Tuning a minibinder against an effector-binding domain

The target is an effector-binding domain-containing protein, or possibly one domain of it: MDYEIKLLDLPAQPVLIMHAVLPVEKLPEFFGKAFGGVMAYLGEIGEAPTGMPFGAYYNLDMSALEIEAGFPVAHKLPDRGELLCKEIPAGKFVSTVHRGAYDTMVPAYEAMTEWAKTNHLEPSGVAYEYYLNDPSADPSIVAETEVRFPVKE

The starting design is an 89-residue minibinder: DKKKDEYNYLISMAEELIEELEDLIPEVTDEELKEILKKLKEEIKEIRKKVKDAREKDDEDFDVKEDFFYLFILRILIKILKRIVEKEQ

Here is the predicted structure of the unmutated complex.
């Protein structure tokens, strides 16, 4: 499968997230709480996210995934309970868009890793997944997920 | 008339989401998630009221983009949550 892989240079991005370490089986419940909680906070202050929901994955241990889930926001906001305001650092990111079900994404990760190696870029070990569309609105829409790896030159 | 179409669409979207949340909330067993969904329902009601007020005033300067994106994201989230709740039964 051919992926269009890009090197992005992005500014720092404020985000609101919830953090957890949990087995992969608990991920859907966690996403519901994280995304719902951030949306509730933003709605209470009369704001909206500035982009699509994302997950940041810090390891690959499916029995104890370390994950942050949430949304990009326009500016820094106070923490509220389990919701934390953090910043995705400015820097370079290897990026591609995967079209298909979540369980078909391994080839995208493999292609990005090989592309980074070939281009002498060192991934930091974090994977960001941005969930780009609403296939529930139109059954002909294929799910699209943008994957970003922060890298050093 | 384009502006009225935008208001009507947002109001219809908000009403659909409120109804879906009213159906979903009683089925949720996790108390933290239930409270989050109740807060989301109230926030959607406030958006509905704000847009209805703008429509009644015929306010051509009211910007709907942020409210539209908020409701659009909530529609996605609510559909995901409905599937999760159904599978846990």

The site centers on a target helix carrying F35, M39 and several glycines, flanked by the charged E29, K33 and E44. A loop follows, running through A48, P49 and M52. The binder lays its second and third helices across this surface. All structures and outcomes here are computed predictions, and real binding may differ. Each design is made from the best one so far, called the parent.

We begin with Y70M/L74V in the binder's third helix. Y70 lies against target M39, G43 and A48 and hydrogen bonds to the M39 backbone, while L74 also touches M39. The model predicts greatly impaired binding, so the parent stays. The variant cannot be placed reliably on the target, leaving no contacts to explain the loss.

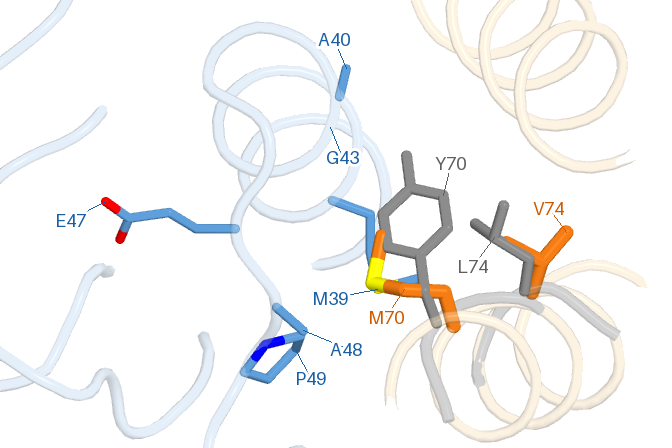
Y70M/L74V near target M39, G43 and A48, with old side chains gray, new ones orange and target residues blue. Throughout, dashed lines are the polar contacts of just the one model drawn; the text goes by what most predictions agree on, which may be fewer bonds.

I76Y changes a third-helix residue that only grazes target M52 and D134. It is likely an improvement, and becomes the parent. The tyrosine rests on target P53, N133 and D134 and hydrogen bonds to the N133 backbone. Its longer, polar-tipped side chain probably spans a gap that isoleucine cannot.

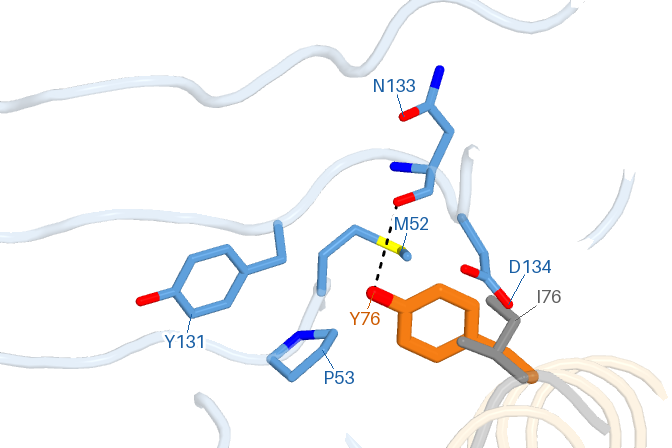
I76Y beside target M52, P53, N133 and D134.

Next comes I36V/E43V/K79R. In the second helix, I36 covers target G36 and G37, while E43 touches target A40 and G43 and hydrogen bonds to the E44 backbone. Binder K79 brushes target D134 and A137. The predicted verdict is stronger binding, and all three carry forward. V36 keeps both glycines covered, V43 meets G43 and E44, and R79 settles against D134 and A137. Removing an acid near E44 may help, as may the arginine's closer fit, but their effects are not separated.

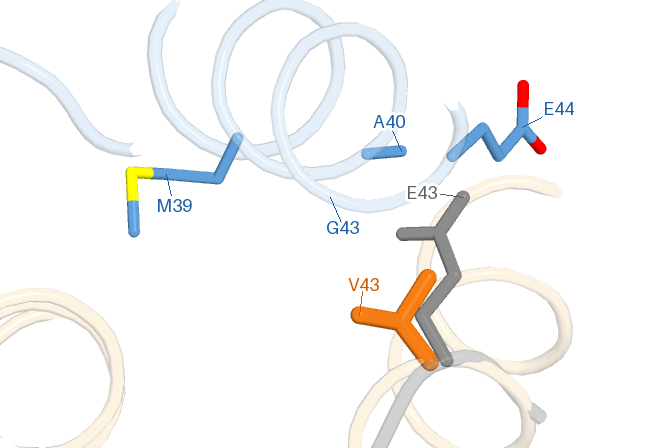
E43V beside target A40, G43 and E44.

D5E/Y70F/L77V alters D5, away from the interface, along with Y70 on target M39 and L77 on target F35. Against the parent, its modelled binding is about equivalent, and it is not kept. F70 loses the hydrogen bond but retains the packing, and both V77 and binder I80 touch F35. The ring at 70 may matter more than its hydroxyl.

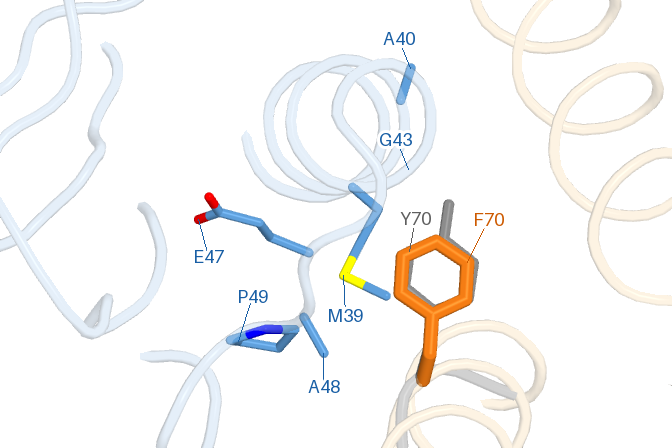
Y70F among target M39, G43 and A48.

In D30Y/L74I/R83N, the binder's loop residue D30 starts out salt-bridged to target K33 and close to E29. L74 lightly touches target M39, and R83 meets target S136. The predicted outcome is a loss of affinity. Y30 leans on E29 without the salt bridge, I74 touches M39, and N83 has no lasting partner. The lost polar contacts could be responsible.

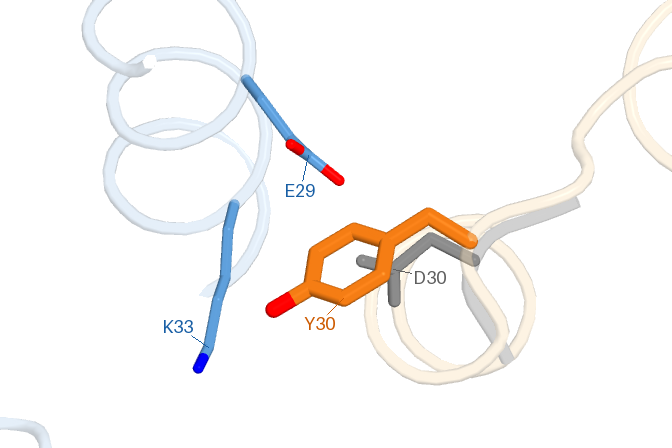
D30Y near target E29 and K33.

E66K/L77V changes two third-helix residues. E66 lies against target E47 and A48, hydrogen bonding to the A48 backbone, and L77 sits on target F35. The model predicts greatly improved binding, making this the new parent. K66 hydrogen bonds to the target G46 backbone and stays beside E47, while V77 and binder I80 share F35. A positive charge plausibly suits this acidic neighborhood, although neither mutation is tested alone.

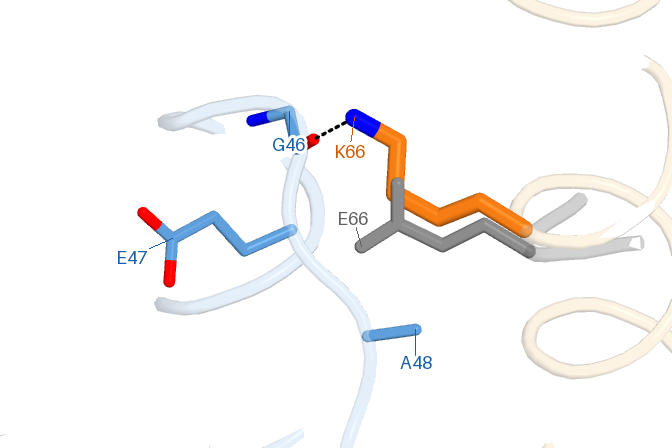
E66K beside target G46, E47 and A48.

L40I reshapes a second-helix residue resting on target M39 and A40. It is likely a setback. I40 touches target G36 and A40 but leaves M39. Isoleucine branches closer to the backbone than leucine, which may put its bulk in the wrong place to reach the methionine.

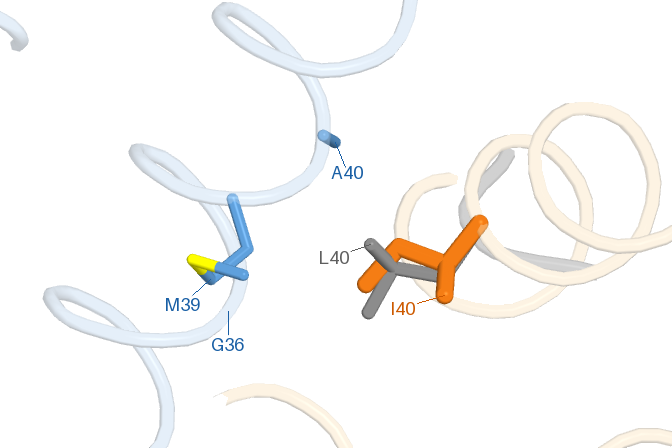
L40I beside target G36, M39 and A40.

E32K/V43F replaces E32, which forms a salt bridge with target K33 near target E82, and V43, which covers target G43 and E44. The computed verdict is much weaker binding. K32 loses the bridge and only skims E82, while F43 adds contact with target A40. Repulsion from K33, an oversized ring on a shallow surface, or both could explain it.

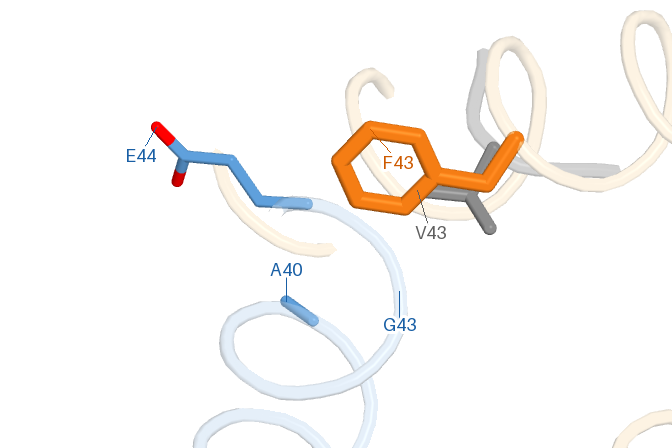
V43F against target A40, G43 and E44.

L40V/V77P changes the binder's contacts with target M39 and A40 at position 40, and with target F35 at 77. Compared with the parent, its predicted binding is far worse. V40 retains only A40, and P77 touches target F35 and G36. Proline lacks the backbone hydrogen a helix relies on, so it may distort the third helix while the shorter valine gives up M39.

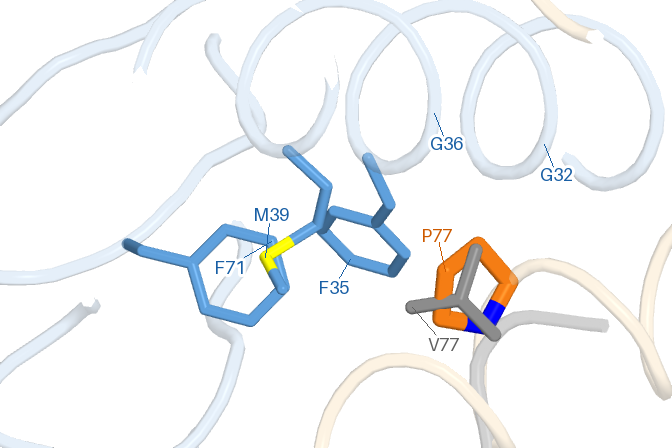
V77P near target G32, F35 and G36.

E32D shortens the acid paired with target K33. The prediction is essentially no change in affinity, so the parent keeps E32. D32 hardly reaches K33, suggesting that this salt bridge adds little, at least while the position stays negative.

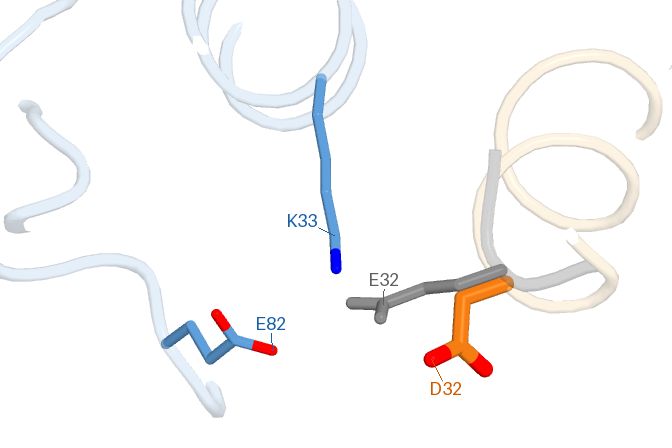
E32D with target K33 and E82.

Y76K replaces the tyrosine that now contacts target M52, P53, Y131, N133 and D134. The model predicts impaired binding. Lysine makes only glancing contacts and loses the hydrogen bond to the N133 backbone. Even with D134 nearby, a positive charge seems a poor substitute for the ring and its hydroxyl.

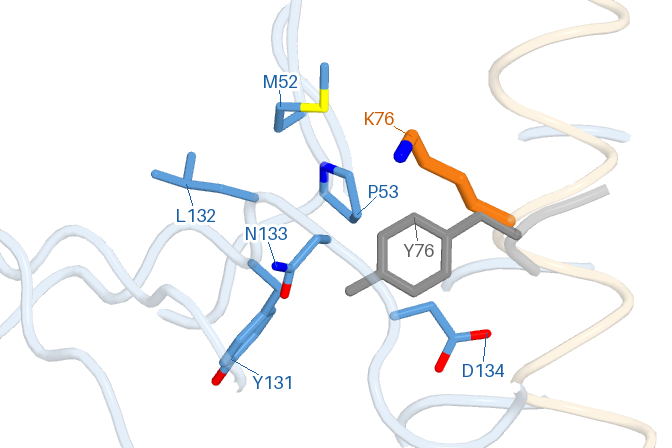
Y76K among target M52, P53, Y131, N133 and D134.

E27M/D61S/I73M combines two positions away from the interface with I73, which nestles among target M39, P49, M52 and F71. It is likely a step backward. M73 keeps the same partners and the other two remain out of contact, so the contacts do not explain the decline.

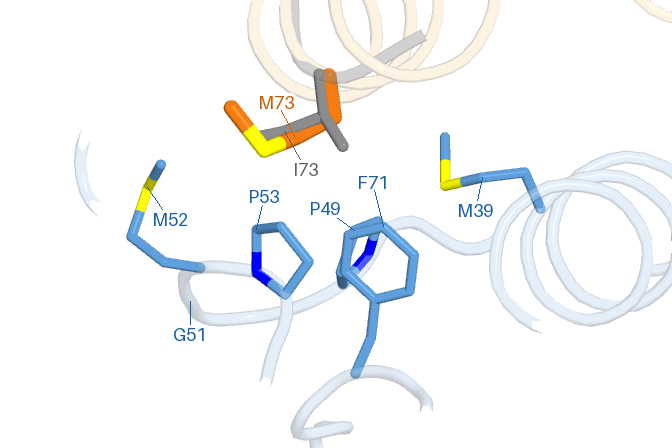
I73M among target M39, P49, M52 and F71.

L74E puts an acid in place of a leucine touching target M39. The predicted verdict is a strongly destabilized complex. E74 still touches M39, but pressing a charge against a nonpolar side chain probably strips away its water without offering a partner in return.

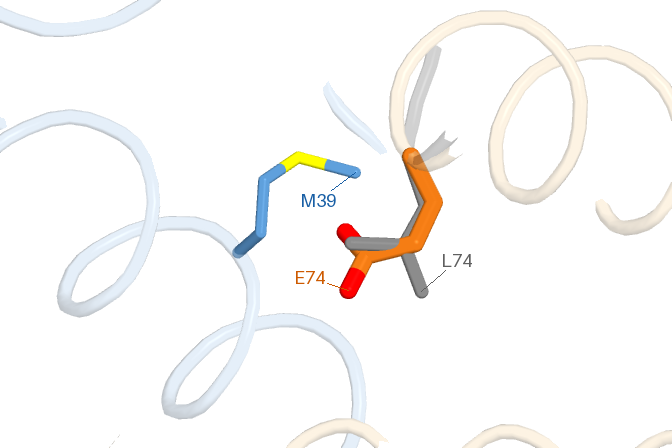
L74E beside target M39.

K66A/L81F/R83E spans the third helix. K66 engages target G46 and E47, L81 covers target G32, and R83 grazes target S136. Its modelled binding is worse than the parent's. A66 loses both partners and just brushes target A48, F81 stays on G32, and E83 makes no steady contact. Losing the lysine's hold on the loop is one plausible cause, though the other mutations may contribute.

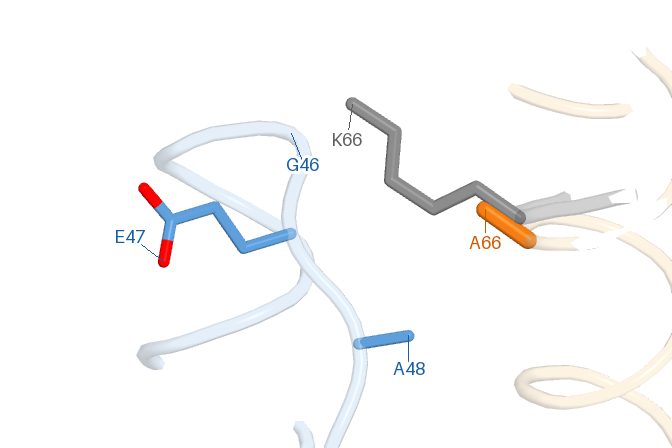
K66A near target G46, E47 and A48.

Y70A removes the ring lying across target M39, G43 and A48. The predicted outcome is a large loss of affinity. Alanine scarcely reaches M39, and binder K66 also lets go of target G46 and E47. The ring appears both to fill this spot and to position its neighbor on the helix.

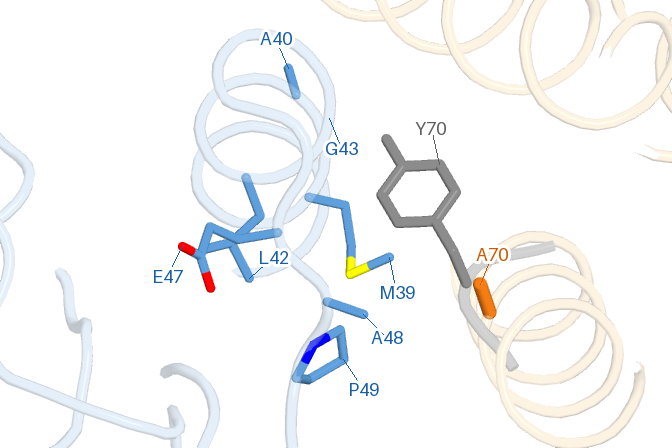
Y70A among target M39, G43, E47 and A48.

Y9E/K50R changes residues in the binder's first and second helices, neither in steady contact with the target. Set against the parent, its predicted binding is about the same, and it is not kept. The new side chains also stay clear of the target, which probably explains the result.

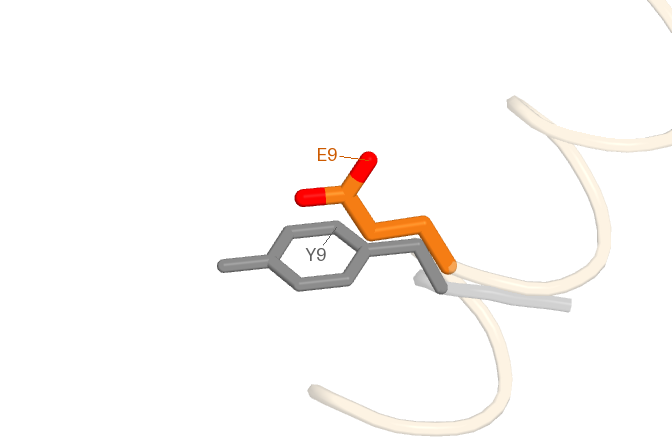
Y9E, with no target residue close enough to show.

The best design carries I36V/E43V/E66K/I76Y/L77V/K79R. It has a confidently modelled interface and is predicted to bind far better than the starting design.

Its sequence is: DKKKDEYNYLISMAEELIEELEDLIPEVTDEELKEVLKKLKEVIKEIRKKVKDAREKDDEDFDVKKDFFYLFILRYVIRILKRIVEKEQ

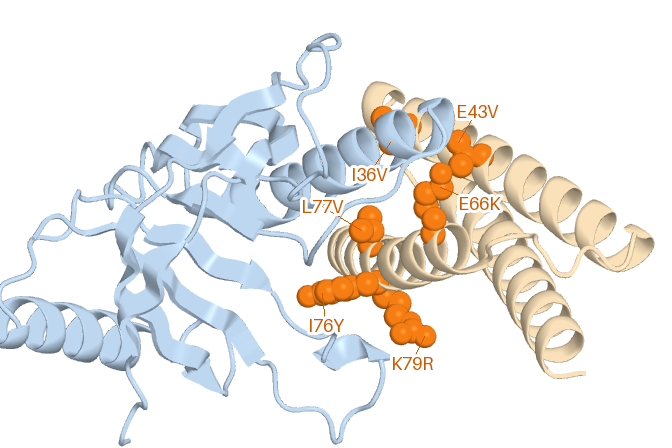
The final complex, with the target pale blue, the binder pale orange and side chains that differ from the start as orange spheres.

The predictions favor a nonpolar core around target M39 and F35. On the binder, that means leucine at 40 and 74, an aromatic ring at 70, and aliphatic side chains such as I73 and V77. Tyrosine at 76 extends the interface toward target P53 and N133, and does better there than isoleucine or lysine.

At the rim, the favored binder places K66 near target E47, R79 near target D134 and a small neutral V43 near target E44, while keeping an acid at 32 near target K33. These charge preferences are less certain because they come from combined mutations. The predictions argue most clearly against removing the ring at 70 or 76, putting an acid at 74, or swapping in isoleucine at 40. Proline within the third helix also looks risky, though it is only seen alongside another mutation.